# Mutating a nanobody against YhhH

The target was YhhH, an uncharacterized protein from Escherichia coli.

Target sequence: MSAEFMVICKKILFRNCVIVSLFVFTYNTWAQCNNNIKIMRKYESEGKYTVRNLVKNKAIALELAEIYVKNRYGQDAAEEEKPYEITELTTSWVVEGTIHSDQIAGGVFIIEIGKNDGRILNFGHGK

Starting nanobody, numbered sequentially along the chain: QVQLVESGGGLVQAGGSLRLSCAASGFTGLVLRSGWYRQAPGKQRELVAAILGFRHTNYADFVEGRFTISRGNAKNTVYLQMNSLSVEDTAVYYCATSLFDGGGGNYDYWGQGTQVTVSS

A model of the two together, with the target as the first chain:
């Protein structure tokens, strides 16, 4: 049996060991991938339902409204349109500025803020 | 897609009352600005009343306290209560809305109109 034949047989044997090792490696990777998918699905579901009733009262809604109005329309508009009026809806708060007597044709801000997560549902200004 | 549907029009005797409704469908948020307009035959369409949010209203001079615009508990619904109607109020009444603060007179959506007829 030639030395070249022994080398070929040895390469074939190592190749088979590598294939078995790759199979075991790919199985472990596949099992870990499935576990990661389960974990991600759990976080997606929990994330969807974990933020509720964050804006639980009028005072919080009014503070958020002032922050949003100041950031969008400036400090002067946020102060000049006080006092703020608030209306409670089923799932949101609606906050509106006040028109002062010398601004008959002008508008004020109006913002709708979600009760659960404080997100802006609608935001506009008459002027 | 947003659609506006007016209702509540019809025939009424002078001195009577009607309540117009405007329901917005296909929109999930608060409609920021709504208005009622009217157009009589041979005349230009004119503003009757406008509302911004729930609290800020304005009226055309000819309304003279007879009409009231309001927003219903369903934030997509706007009303026009019309009292002390006269023959001069006979027109097609249109609802209009704006989703953004685009400045006065710019409305993104219009209804098809509802007929109001006041008989003497």
């Amino acid at each position: 049996m030639s030395a070249e034949f022994m080398v070929i047989c040895k390469k074939i044997l190592f190749r088979n060991c590598v294939i078995v090792s790759l199979f075991v490696f790919t199985y472990n990777t596949w099992a870990q991938c499935n576990n990661n998918i389960k974990i991600m699905r759990k976080y997606e579901s929990e994330g969807k339902y974990t933020v509720r009733n964050l804006v639980k009262n009028k005072a919080i809604a009014l503070e958020l409204a002032e922050i949003y109005v100041k950031n969008r329309y400036g400090q002067d508009a946020a102060e000049e349109e006080k006092p703020y009026e608030i209306t409670e809806l089923t799932t949101s708060w609606v906050v509106e500025g006040t028109i002062h007597s010398d601004q008959i044709a002008g508008g004020v801000f109006i913002i709708e803020i979600g009760k659960n997560d404080g997100r802006i549902l609608n935001f506009g200004h008459g002027k | 897609q947003v659609q506006l549907v007016e209702s509540g029009g019809g025939l009424v005797q002078a001195g009577g009352s009607l309540r117009l409704s405007c329901a917005a469908s296909g929109f999930t948020g608060l409609v920021l600005r709504s208005g009622w307009y009217r157009q009589a035959p041979g005349k230009q369409r004119e503003l009757v009343a406008a509302i911004l949010g729930f609290r800020h209203t304005n009226y055309a001079d000819f309304v003279e306290g007879r009409f009231t615009i309001s927003r219903g508990n369903a934030k997509n619904t706007v009303y026009l209560q019309m009292n002390s109607l006269s023959v001069e109020d006979t027109a097609v009444y249109y609802c209009a809305t704006s989703l953004f603060d685009g400045g006065g007179g710019n409305y993104d959506y219009w209804g098809q109109g509802t007929q109001v007829t006041v008989s003497s």

All structures and changes in binding described here were predicted by a computational model, not measured.

## Leu30Ile, Leu52Ile and Leu99Asp

The first design combined Leu30Ile, Leu52Ile and Leu99Asp, one in each of the binder's CDR loops, and predicted affinity stayed about the same. In a shifted pose, Ile30 still rested on target Val94 but packed against Glu112 instead of Asn122. Ile52 settled onto target Ile110, which leucine had only grazed, while Asp99 hardly reached the target. The starting sequence remained the baseline.

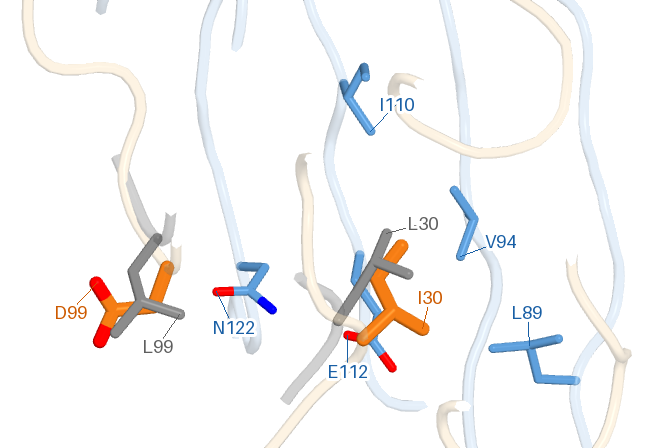
Leu30Ile and Leu99Asp, with old side chains gray and new ones orange, near target Val94, Glu112 and Asn122 in blue. The close-ups each come from a single predicted structure, whose polar contacts are dashed; the discussion ignores those that don't recur across predictions.

## Arg33Gly, His56Phe and Asp101Asn

Next came Arg33Gly, His56Phe and Asp101Asn, which the calculation disfavored. No reliable pose emerged, leaving only the old contacts as clues. Of the three binder residues, only His56 in CDR2 had been firmly engaged, lying against target Glu96 and Ile99 and hydrogen bonding to the Gly97 backbone. A phenylalanine ring cannot make that bond, though any of the mutations could have contributed.

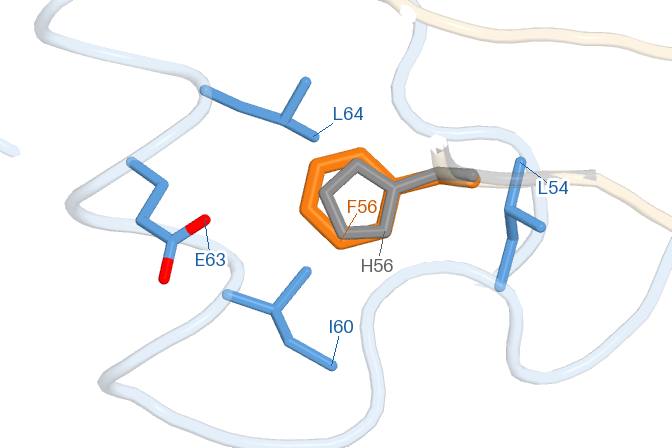
His56Phe, with the old binder overlaid on the new pose, near target Leu54, Ile60, Glu63 and Leu64.

## Leu30Ile, Leu32Tyr and Leu52Ile

With Leu30Ile, Leu32Tyr and Leu52Ile, the nanobody was predicted to bind far more tightly. In CDR1, Leu32 had simply leaned on target Ile110. Tyrosine kept that contact, reached target Gly126, and hydrogen bonded to the backbones of Val108 and Gly126. Binder Ile30 packed against target Val94, Glu112 and Asn122, while Ile52 made only glancing contact.

Both isoleucines had appeared in the first design without benefit, which pointed toward the tyrosine without isolating it. All three mutations entered the baseline.

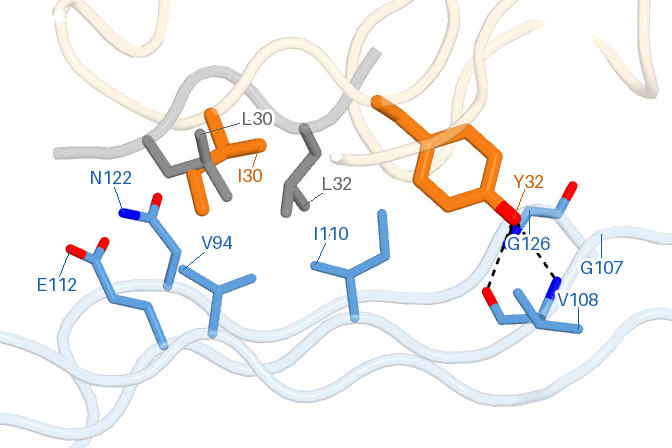
Leu32Tyr and Leu30Ile beside target Val94, Val108, Ile110, Glu112, Asn122 and Gly126.

## Tyr32Val

Tyr32Val alone made predicted affinity much lower. The new pose was too uncertain to interpret, but a short, branched valine probably could not span target Ile110 and Gly126 as tyrosine had, and it had no hydroxyl to offer the target backbone. Tyrosine stayed.

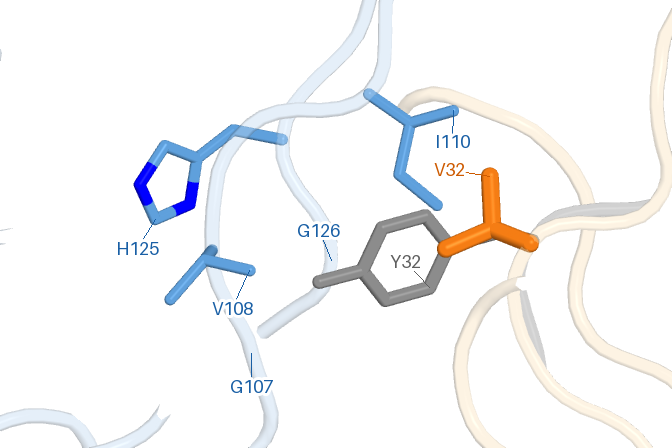
Tyr32Val with target Val108, Ile110 and Gly126.

## Phe100Tyr

In CDR3, Phe100Tyr gave a design predicted to bind more weakly, and it was dropped. The ring kept target Gly124 but exchanged Ile110 for Phe123, perhaps moving to accommodate its new hydroxyl. Meanwhile, binder Arg55 gained a hydrogen bond to target Thr87 but lost its packing on Glu85 and its backbone bond to Glu96.

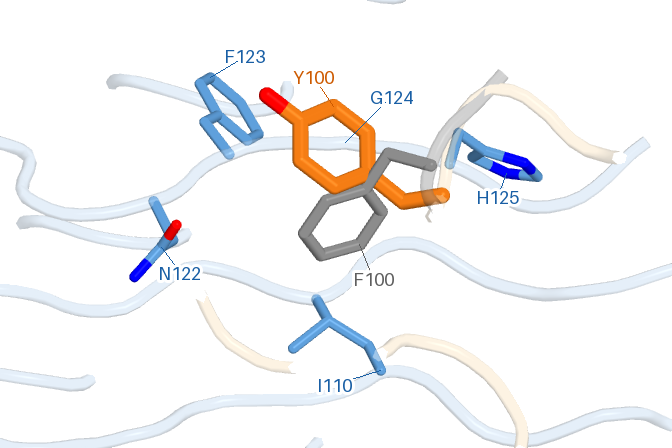
Phe100Tyr near target Ile110, Phe123 and Gly124.

## Val31Asn, Tyr32Leu and Ser98Gly

The combination of Val31Asn, Tyr32Leu and Ser98Gly was strongly disfavored by the calculation. Binder Leu32 touched target Ile110 and Asn122 but could not replace tyrosine's hydrogen bonds. The pose shifted, and binder Ile30 stopped packing on target Val94 and Asn122. Binder positions 31 and 98 had no lasting contact before or after, though they might have altered loop shape. The baseline stood.

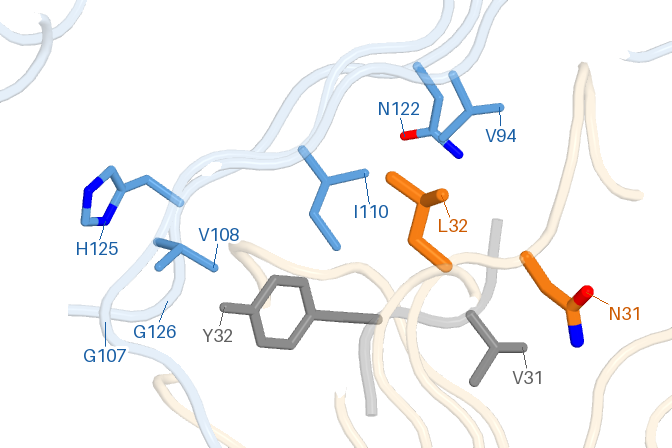
Tyr32Leu and Val31Asn with target Val108, Ile110, Asn122 and Gly126.

## Ile52Leu

The reversion Ile52Leu left predicted affinity essentially unchanged. Both side chains only brushed the target around Glu96, Ile99 and Ile110, so their branching apparently mattered little. Binder His56 lost packing, while Asn73 gained a hydrogen bond to target Thr90. Isoleucine was retained.

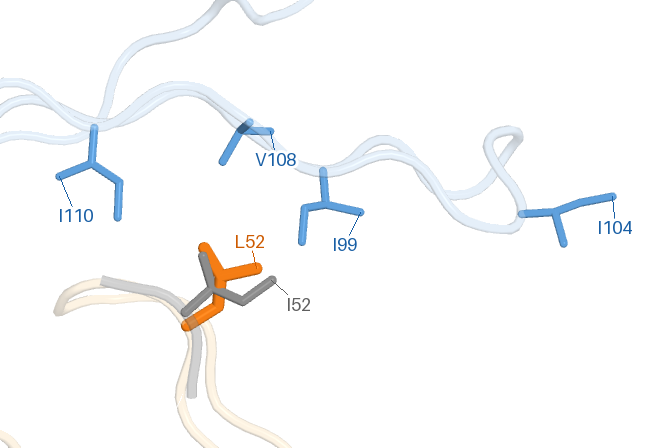
Ile52Leu among target Ile99, Ile104, Val108 and Ile110.

## Ser34Met, Gly102Ser and Asn106Gly

Together, Ser34Met in CDR1 and Gly102Ser and Asn106Gly in CDR3 were slightly favored by the calculation and joined the baseline. None of these positions held a stable target contact in either form, so the effect was presumably indirect. Binder Phe100 added packing against target Asn122 and Phe123, and Ile30 gained a backbone hydrogen bond to target Glu112, although some packing was lost elsewhere.

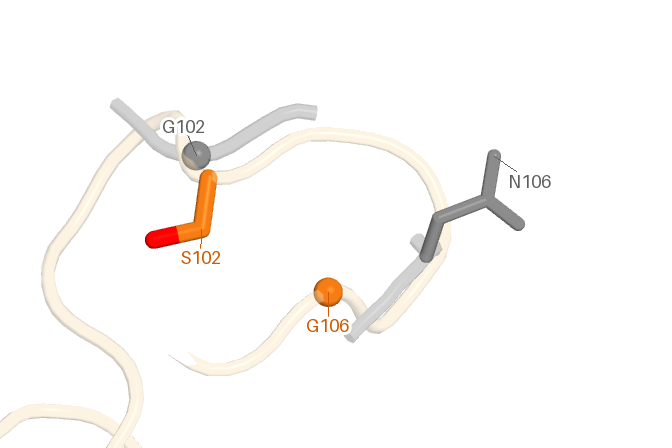
Gly102Ser and Asn106Gly, with no target residue close enough to draw.

## Leu99Asp

Tried by itself, Leu99Asp was neither favored nor disfavored by the calculation. This CDR3 aspartate hydrogen bonded to target Asn122, where leucine had made no consistent contact, but neighboring Phe100 came off target Ile110. The gain and loss may have cancelled, and leucine stayed.

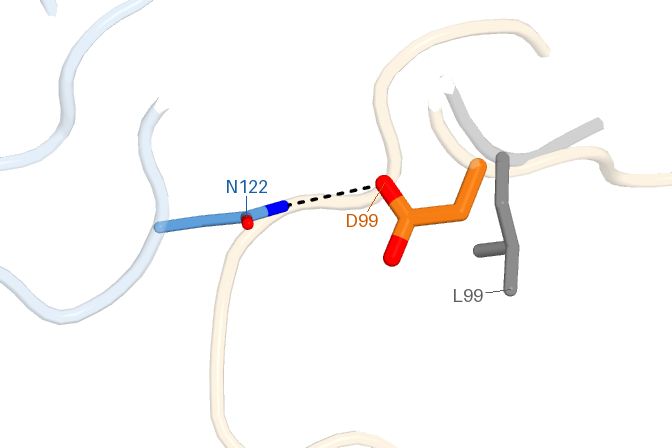
Leu99Asp beside target Asn122.

## Val31Phe

With Val31Phe, predicted affinity was higher, and this design became the baseline. The contacts did not explain why, since neither side chain engaged the target steadily. Next door in CDR1, Ile30 regained packing on target Asn122 but lost its backbone hydrogen bonds, while binder Ile52 picked up target Ile99.

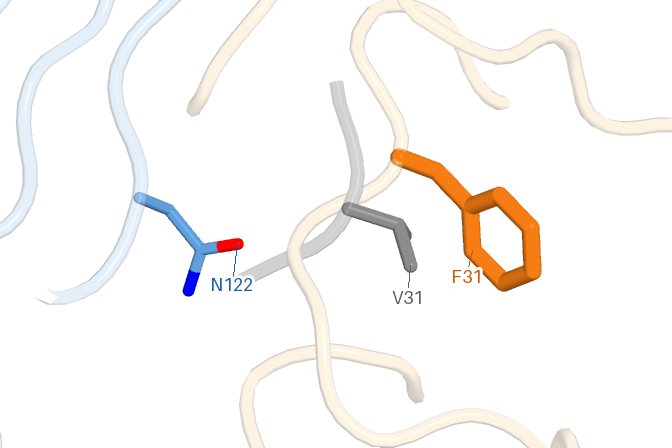
Val31Phe with target Asn122.

## Gly53Tyr

Gly53Tyr put a large ring into CDR2, and the design was predicted to bind far more weakly. Where glycine had scarcely touched, tyrosine packed against target Glu96, Val108 and Ile110 and hydrogen bonded to the Gly126 backbone. However, binder Tyr32 and Phe100 both lost target Ile110, and Tyr32 lost its bond to target Val108. The newcomer seemed to compete for a patch already well served. Glycine was kept.

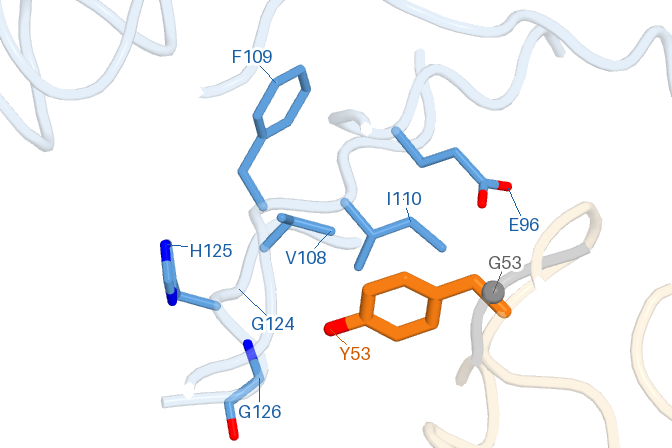
Gly53Tyr against target Glu96, Val108, Ile110 and Gly126.

## Tyr32Leu

On its own, Tyr32Leu gave about the same predicted affinity as the baseline. Leucine held target Ile110 but gave up Gly126 and the hydrogen bond to Val108. The pose moved, letting binder Arg33 bond to the backbone of target Lys127 and binder Ile52 pack on Gly126 and Lys127, which may have compensated. Tyrosine was carried forward, though it appeared replaceable in this background.

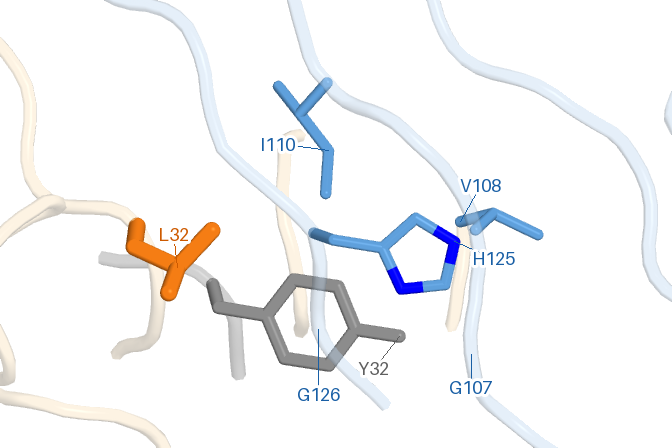
Tyr32Leu near target Val108, Ile110 and Gly126.

## Phe54Trp, Phe100His and Asp101Gln

After Phe54Trp, Phe100His and Asp101Gln, predicted affinity was far lower, and the set was discarded. Binder Trp54 preserved the contacts with target Thr87, Leu89 and Val94, and Gln101 added a hydrogen bond to the backbone of target Gly107. The more polar His100, however, lost phenylalanine's hold on target Ile110, Gly124 and His125. That was a plausible cause, but it was never tested alone.

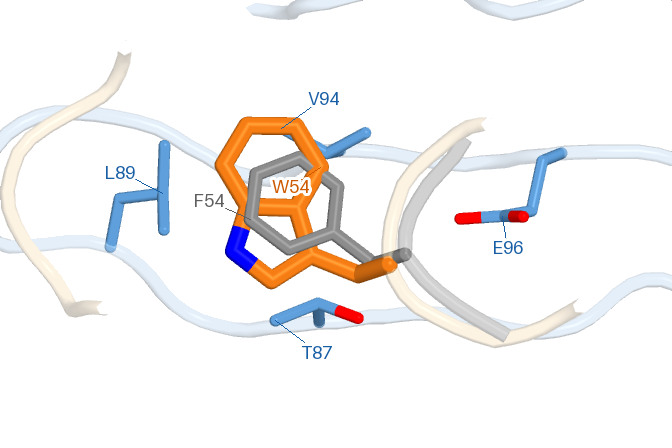
Phe54Trp with target Thr87, Leu89, Val94 and Glu96.

## Phe54Leu

The single CDR2 mutation Phe54Leu was heavily disfavored by the calculation. Leucine kept target Thr87 and Val94 and its backbone bond to Glu96, but no longer reached Leu89. Binder Arg55 also lost its bond to the backbone of target Ile86. This surface seemed to need the breadth of a ring as well as hydrophobicity, and phenylalanine remained.

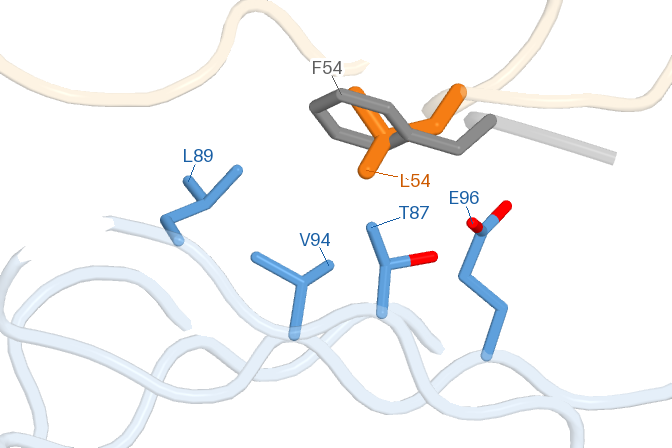
Phe54Leu beside target Thr87, Leu89, Val94 and Glu96.

## Tyr32Leu, Ile52Leu and Tyr107Phe

A design carrying Tyr32Leu, Ile52Leu and Tyr107Phe was predicted to bind more weakly and was set aside. In an altered pose, both leucines lay on target Ile110, while binder Phe107 remained unengaged. Tyrosine's bond to target Val108 disappeared, as did binder Arg55's salt bridge to target Glu85 and bond to Ile86. Each leucine had been tolerated singly, so the combination, its background or Phe107 might have been responsible.

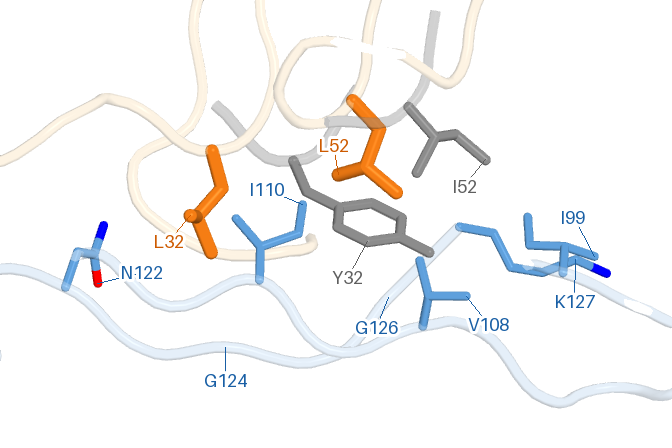
Tyr32Leu and Ile52Leu among target Ile99, Val108, Ile110, Asn122 and Lys127.

## Tyr32Leu, Thr57Ala and Asp101Glu

With Tyr32Leu, Thr57Ala and Asp101Glu, predicted affinity was much lower. Binder Leu32 only skimmed target Ile110 and Gly126, and Arg55 lost its packing on target Glu85 and its backbone bond to Glu96. Binder position 57 still lacked steady contact and 101 remained marginal, but these mutations may have hindered the adjustment seen with Tyr32Leu alone. The baseline was unchanged.

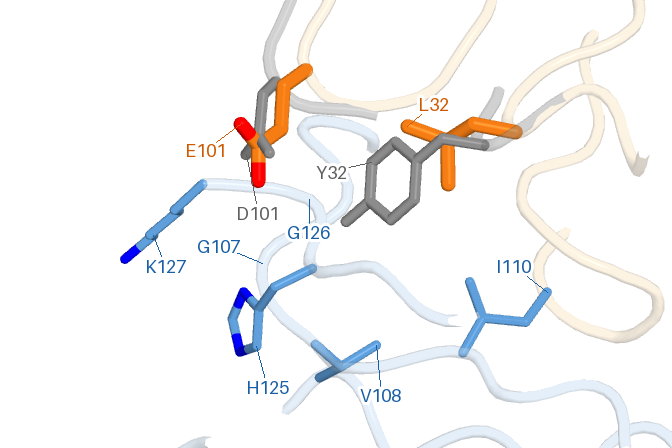
Tyr32Leu and Asp101Glu near target Ile110, His125, Gly126 and Lys127.

## The mutations carried forward

The best design contained Leu30Ile, Val31Phe, Leu32Tyr, Ser34Met, Leu52Ile, Gly102Ser and Asn106Gly. It was predicted to bind far more tightly than the start, with moderate confidence in its modelled interface.

Final sequence: QVQLVESGGGLVQAGGSLRLSCAASGFTGIFYRMGWYRQAPGKQRELVAAIIGFRHTNYADFVEGRFTISRGNAKNTVYLQMNSLSVEDTAVYYCATSLFDSGGGGYDYWGQGTQVTVSS

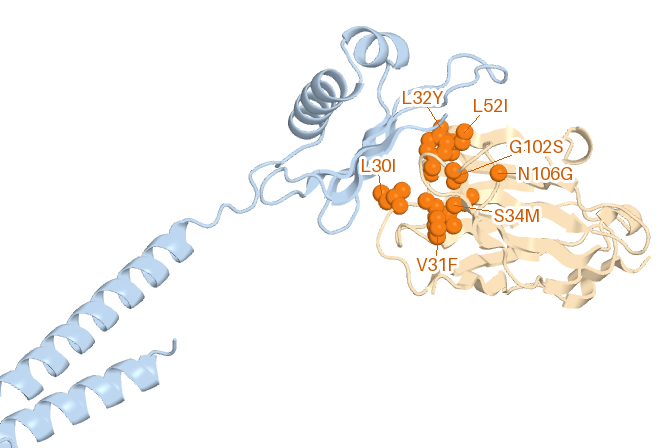
The whole final complex, with the target pale blue, the binder pale orange and the mutated side chains as orange spheres.

So what did YhhH want from a binder? The predictions favored aromatic side chains on two patches: binder Phe54 across target Thr87, Leu89 and Val94, and binder Tyr32 and Phe100 around target Ile110. At position 32, tyrosine combined packing with a hydrogen bond to the target backbone, whereas leucine matched it only in one setting.

Around these rings, the favored designs kept aliphatic residues at binder positions 30 and 52, His56 against target Ile99, and positive charges at Arg55 and framework Lys75, paired with target Glu85 and Glu112 respectively. Binder Phe31 helped without steady contact.

The predictions argued against valine at binder position 32, leucine at 54, a more polar ring at 100, and bulk in place of Gly53, where new contacts came at the expense of established ones.